Interviewer: An arginine stands out on this target, with an aspartate beside it and exposed greasy side chains nearby. The protein is Rpo4, an RNA polymerase subunit from Candidatus Lokiarchaeota, possibly just one domain: MVKKIIKEELVSIPEVKEIMEELFEKMEQIETIQPDPFQDATYEYVHNFSKMSAEVAKKIIKMLVKDYSMDIEYAIQIVNIDPNYHQELRVILEKDVTLRDLSDEDLDIMIQKIRDLQA

The binder is an antibody Fv, its heavy and light chains each numbered sequentially: VH: QVQLPESGPRLVKPSETLSLTCSVSGESITSLYVFWTWIRQHPGKGLEWIGNILNDTLTQYSPSLKTRLTISIDTSKNQFYLRLNSATAADTAVYYCARAPSYEYDGVKGPGLMDVWGQGTTVTVSS VL: DIVMTQSPLSLPVTPGEPASISCRSSQSLLFSNGYNYLDWYLQKPGQSPQLLIYLASNRYSGVPDRFSGSGSGTYFTLKISRVEAEDVGVYYCMQSFRAPNTFGQGTKVEIK

Structure prediction before any mutation:
């Protein structure tokens, strides 16, 4: 029997990492509470696969939504992947009826904008 | 009540630059979800899409005009522009600006949905 | 470029009777989201074009219900169930499936 989801929001891997680090910090302040095995496994995953800080990820997502009118789910996929080549962007953006018409040069510019926000 | 009056010279000499202004009122030109669009209509002919601009960062141009065409934005004046270099008699047309929202009423993205048009301005290219 | 072909190019009508305009595209306009990126515009005499139908079948706000759009893929139809005198003008289909966006040649609707 499937449990009903009351509310769901899309978040990037770097943002999940930040949320879990804040949660674990609060749990440390309460001596009798420890992370359960699922929380530990989830943190291990996001720690290992996060490509950037949550702050940088949020800036990139904002830029992609603002500058390209990009649907937020694609912006999230981009920060999770942290692409080096325009072909990686094209795979994600083929589902966007407007952004799939971007040239290779336009996508290279998008990569450069993403790199400029990483420091 | 978005309004999009076009303005610019009505007569352009061959080889000169055709320059038009679309003044946007009732909405900010930096709206994240609007492609600001130019369309033209040759005498006695149908409509031709020229190109668009999104928030000063993304432009799309008709391939037949791309080498001569610049579309740009001035956010401080809430205006966007058409510049077509090396004008010829073939560029004689009524030029329209239009608002093309990137989102639909039900969340379906629609980049060609031109819901508000300017009144049009006639440009004649002649010596 | 996607070529849009309208038929007929001229359509004389009697008020109160139905009218039908077809539009064919050189490529399918059906996107993976299930929508057809085909719009219809009306340019009344001396006026700018106005949007009538978007995504093949949706009436734009304020458009009378005597206008309807249908079709999918490469073949689309605009119907006027009972033509009125104010419906005269040139009707254009346009695809927004790929850049450059392209229009049909237009169909001139006029009173007999």

Designer: All structures and outcomes here are computed predictions, not measurements.

Interviewer: The first trial is heavy Thr57Gln, in CDR-H2. The threonine rests against target Asp67 and hydrogen-bonds to its backbone. Does the mutant attach better?

Designer: No, it's predicted to attach less well, and no reliable pose emerges. Glutamine may be too long to reach back to that backbone.

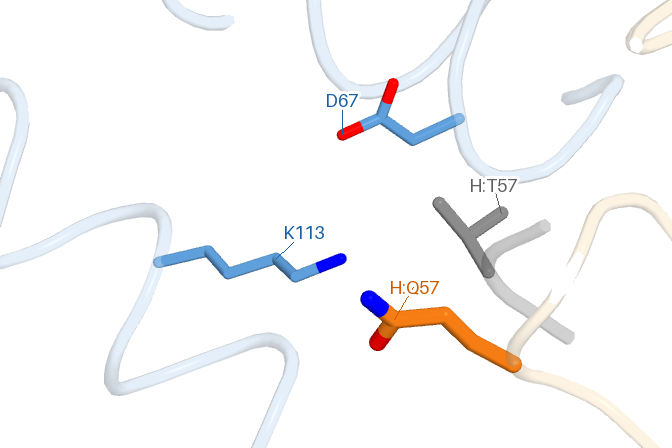
Heavy Thr57Gln near target Asp67 and Lys113, with the old side chain gray, the new one orange and target residues blue. Dashes in these pictures mark polar contacts in a single prediction; a bond that most other predictions lack is treated as absent in the text.

Interviewer: Heavy Thr57Asn puts a shorter amide at that same Asp67 contact. How is binding affected?

Designer: Negatively, in the prediction, again with an uncertain pose. Length alone can't explain both results; threonine's branched shape and hydroxyl may matter.

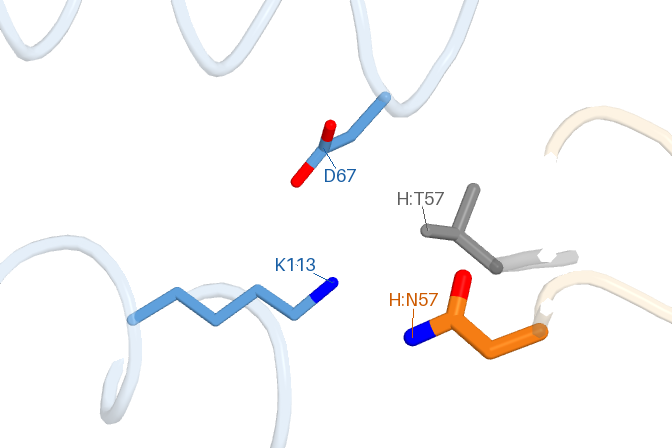
Heavy Thr57Asn, overlaid on the earlier pose, near target Asp67 and Lys113.

Interviewer: Light Arg98, in CDR-L3, forms a salt bridge with target Asp101 and lies against the like-charged target Arg100. Does Arg98Ile weaken or strengthen binding?

Designer: It weakens predicted binding and leaves the pose unresolved. The salt bridge is probably worth more than the repulsion costs.

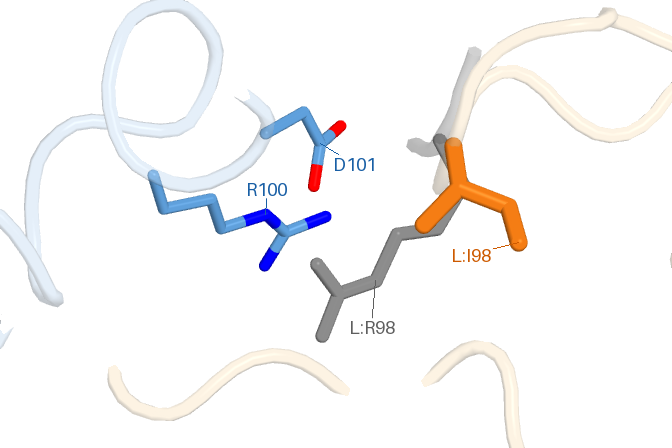
Light Arg98Ile beside target Arg100 and Asp101.

Interviewer: Heavy Leu54 sits against target Tyr68. Suppose I claim Leu54Ile binds better than the incumbent. Agree or disagree?

Designer: Agree, it's predicted to bind better, and becomes the incumbent. Isoleucine only grazes target Asp67, Tyr68 and Ser69, but heavy Tyr33 gains hydrogen bonds with Ser69 and the Met70 backbone. Heavy Ser102 loses its bond to Ser69, and heavy Lys109 its packing on target Asp96. The benefit seems indirect, perhaps from the loops resettling.

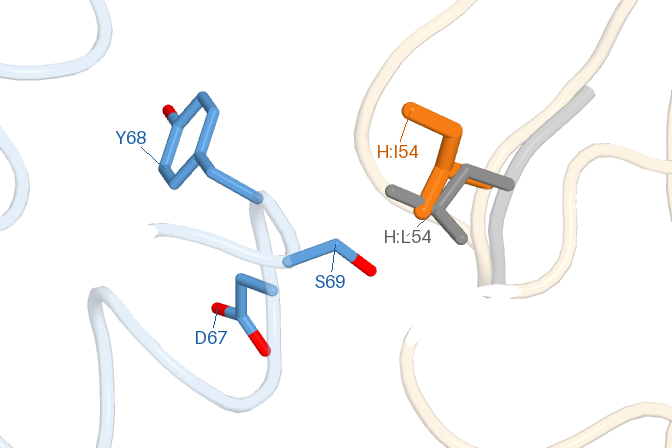
Heavy Leu54Ile with target Asp67, Tyr68 and Ser69.

Interviewer: Heavy Leu58 contacts target Leu102. Is Leu58Tyr an improvement or a regression?

Designer: A large predicted regression, with no dependable pose. A bulky ring with a hydroxyl may not fit this hydrophobic spot.

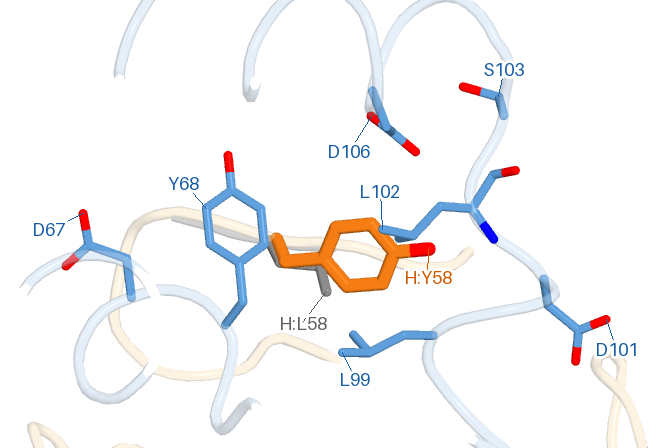
Heavy Leu58Tyr, overlaid on the earlier pose, near target Tyr68, Asp101 and Leu102.

Interviewer: Now light Phe31Glu with light Arg98Glu. Phe31, in CDR-L1, covers target Lys95, Val97 and Arg100, while Arg98 pairs with Asp101. Is binding lost?

Designer: Yes, predicted binding falls sharply, and the placement is unclear. Glutamates might complement Lys95 and Arg100, but these replace an aromatic contact and likely put a negative charge beside Asp101. The blame can't be divided between them.

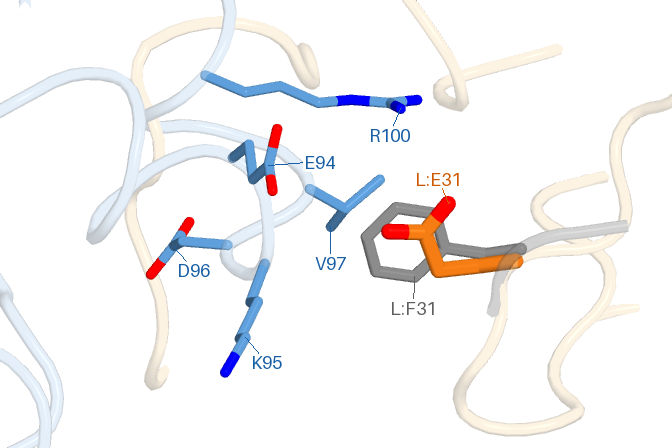
Light Phe31Glu, overlaid on the earlier pose, near target Lys95, Val97 and Arg100.

Interviewer: Take heavy Ile54Arg with light Phe97Arg. Ile54 brushes target Asp67 through Ser69; Phe97 leans on target Arg100 and bonds to it through its own backbone. Does this attach better?

Designer: No, it's expected to attach far less well, without a trustworthy pose. Arginine at 97 could repel Arg100, and at 54 could crowd the loop. Either or both may be responsible.

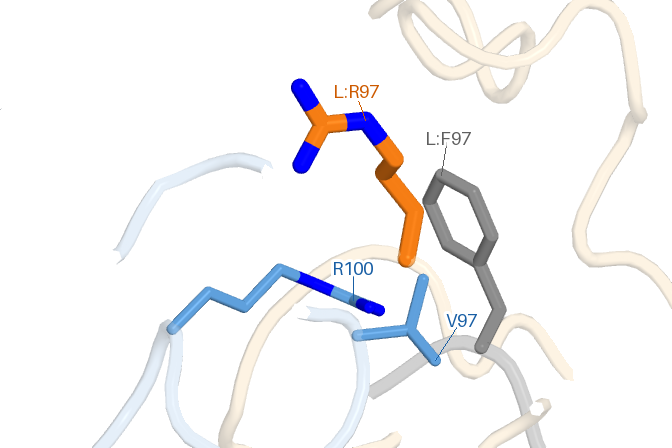
Light Phe97Arg near target Val97 and Arg100.

Interviewer: In the incumbent, heavy Thr57 nestles against target Asp67 and Tyr68. What does Thr57Ala do to binding?

Designer: It greatly reduces predicted binding, and no clear pose forms. With both amides also worse, I infer that threonine's particular shape and polarity suit this spot.

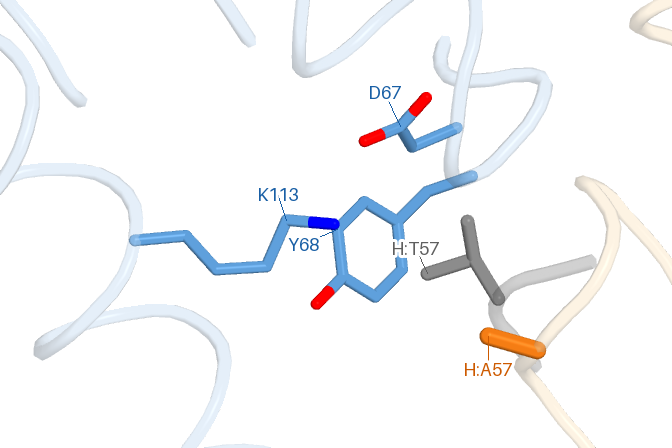
Heavy Thr57Ala, overlaid on the earlier pose, near target Asp67, Tyr68 and Lys113.

Interviewer: Next, heavy Tyr33Ala with heavy Leu58Ile. Tyr33, in CDR-H1, packs and hydrogen-bonds along target Ser69 and Met70; Leu58 meets Leu102. Weaker or stronger?

Designer: Weaker, by prediction, with the pose in doubt. Removing the ring plausibly gives up the packing on that loop, though this trial can't separate the mutations.

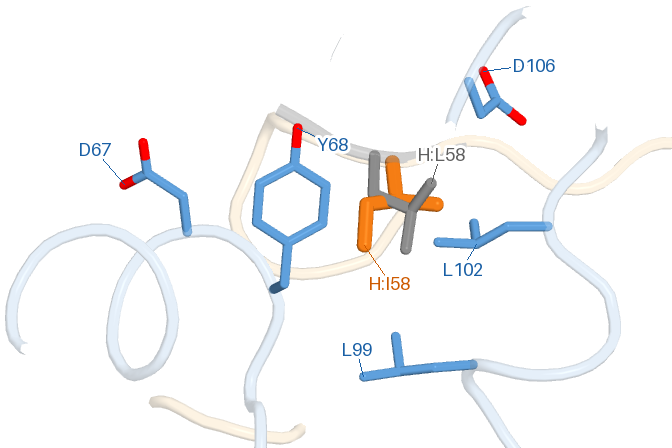
Heavy Leu58Ile near target Tyr68, Leu99 and Leu102.

Interviewer: Heavy Gln60, in CDR-H2, just skims target Thr98 and Asp101. My claim is that Gln60Phe beats the incumbent. Do you agree?

Designer: Yes, it's a better predicted binder, and is carried forward. The ring settles on target Thr98, Asp101 and Leu102, probably covering surface that glutamine left exposed. Heavy Tyr103 gains a hydrogen bond to target Asp71, and heavy Lys109 shifts its packing from Asp71 to Asp96. Heavy Leu58 lets go of Leu102, and Tyr33 loses its Met70 bond.

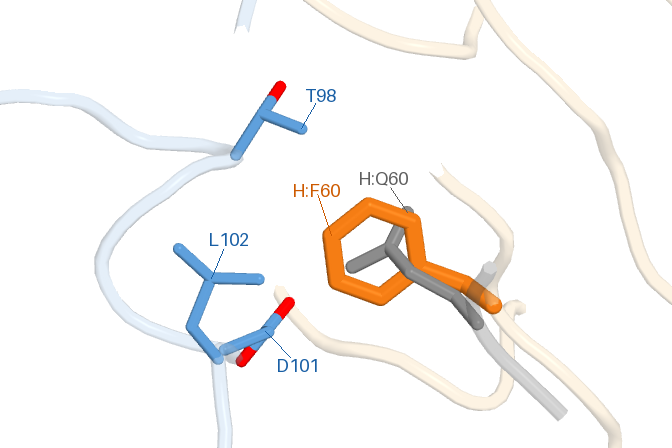
Heavy Gln60Phe with target Thr98, Asp101 and Leu102.

Interviewer: Heavy Asp106, in CDR-H3, has no consistent target contact. Is Asp106Ser a step forward or back?

Designer: Neither; it's predicted to perform on par, so the incumbent stays. Serine makes no lasting contact either, so the charge here seems unimportant.

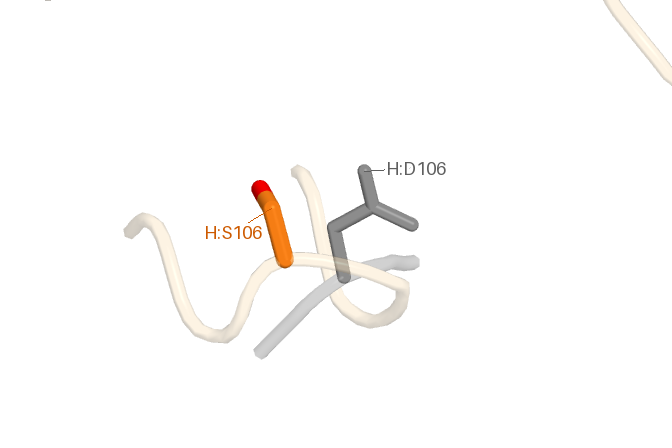
Heavy Asp106Ser, with no target residue close enough to draw.

Interviewer: Heavy Leu58 now rests on target Tyr68. Is binding lost with Leu58Ile alone?

Designer: No, the prediction shows a gain, and this becomes the incumbent. Isoleucine spans target Tyr68 and Leu102. Heavy Leu32 picks up target Val65 and Lys66, and Tyr33 recovers its Met70 bond. Branching nearer the backbone may fit better without tyrosine's bulk. That casts suspicion on Tyr33Ala in the earlier pair, although Phe60 was absent then.

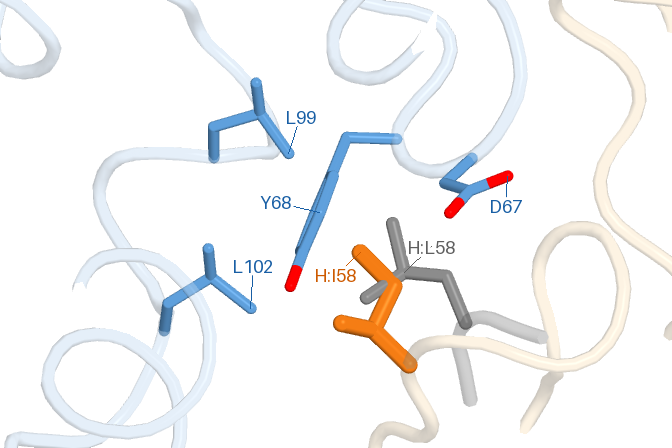
Heavy Leu58Ile with target Asp67, Tyr68, Leu99 and Leu102.

Interviewer: Light Phe97 still has its packing and backbone bond with target Arg100. Does Phe97Pro attach better?

Designer: No, modelled attachment is poorer. The backbone bond survives, but the packing goes. Heavy Tyr103 also loses target Asp71, and heavy Lys109 loses its packing and salt bridge with Asp96. The ring may help seat the whole binder, though proline's rigidity could contribute.

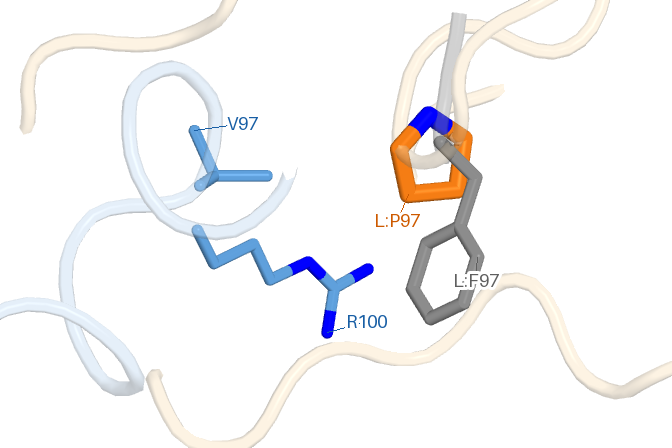
Light Phe97Pro near target Val97 and Arg100.

Interviewer: Consider heavy Phe35Leu with light Pro100Thr. Phe35 presses on target Thr98; Pro100 has no stable contact. How does binding respond?

Designer: Positively, in the prediction, and both mutations join the incumbent. Leu35 hardly reaches Thr98, and Thr100 still makes no steady contact. Heavy Lys109 trades Asp96 for a salt bridge and packing with target Asp71, heavy Tyr103 loses its Asp71 bond, and heavy Pro111 gains target Val97. CDR-H3 may be reseating, but neither mutation can take sole credit.

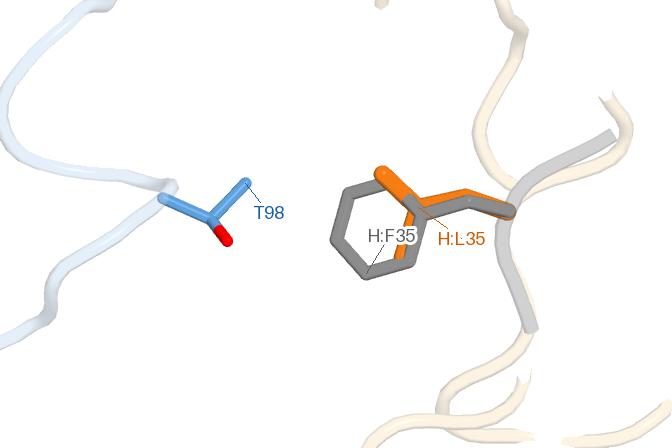
Heavy Phe35Leu beside target Thr98.

Interviewer: Light Phe31 lies across target Lys95, Val97 and Arg100. Does Phe31Ile weaken or strengthen binding?

Designer: Neither; predicted binding is about steady, and the incumbent keeps phenylalanine. Isoleucine has no persistent contact, and light Arg98 stops packing on Arg100. The contacts don't explain why this costs so little.

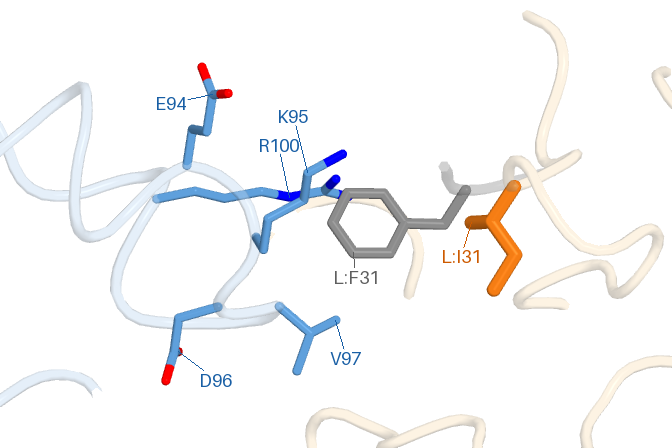
Light Phe31Ile near target Lys95, Val97 and Arg100.

Interviewer: Which design is best overall?

Designer: The one with heavy Phe35Leu, Leu54Ile, Leu58Ile and Gln60Phe, plus light Pro100Thr. It's predicted to bind far better than the start, with moderate confidence in the interface. Its sequence is: VH: QVQLPESGPRLVKPSETLSLTCSVSGESITSLYVLWTWIRQHPGKGLEWIGNIINDTITFYSPSLKTRLTISIDTSKNQFYLRLNSATAADTAVYYCARAPSYEYDGVKGPGLMDVWGQGTTVTVSS VL: DIVMTQSPLSLPVTPGEPASISCRSSQSLLFSNGYNYLDWYLQKPGQSPQLLIYLASNRYSGVPDRFSGSGSGTYFTLKISRVEAEDVGVYYCMQSFRATNTFGQGTKVEIK

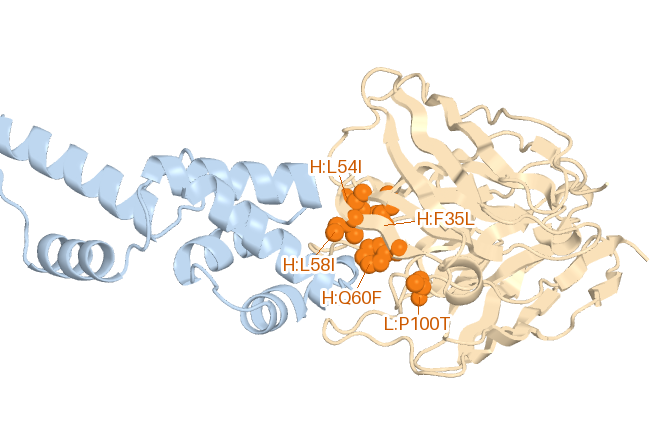
The final complex, target pale blue and binder pale orange, with changed side chains as orange spheres.

Interviewer: So what does this target want from a binder?

Designer: The predictions favor a close fit along target Lys66 to Met70, with threonine at heavy 57, isoleucine at heavy 54 and probably tyrosine at heavy 33. They favor hydrophobic cover around target Leu102, from isoleucine at heavy 58 and phenylalanine at heavy 60. At target Arg100 and Asp101, they prefer phenylalanine at light 97 and arginine at light 98. Heavy Lys109 finds an acidic partner in Asp71 or Asp96, while light 31 tolerates isoleucine and heavy 106 serine.

They disfavor amides or alanine at heavy 57, tyrosine at heavy 58, proline at light 97 and removing the positive charge at light 98. Both paired mutations that introduced charges fare much worse, so the predictions argue for keeping hydrophobic contacts even beside charged target residues.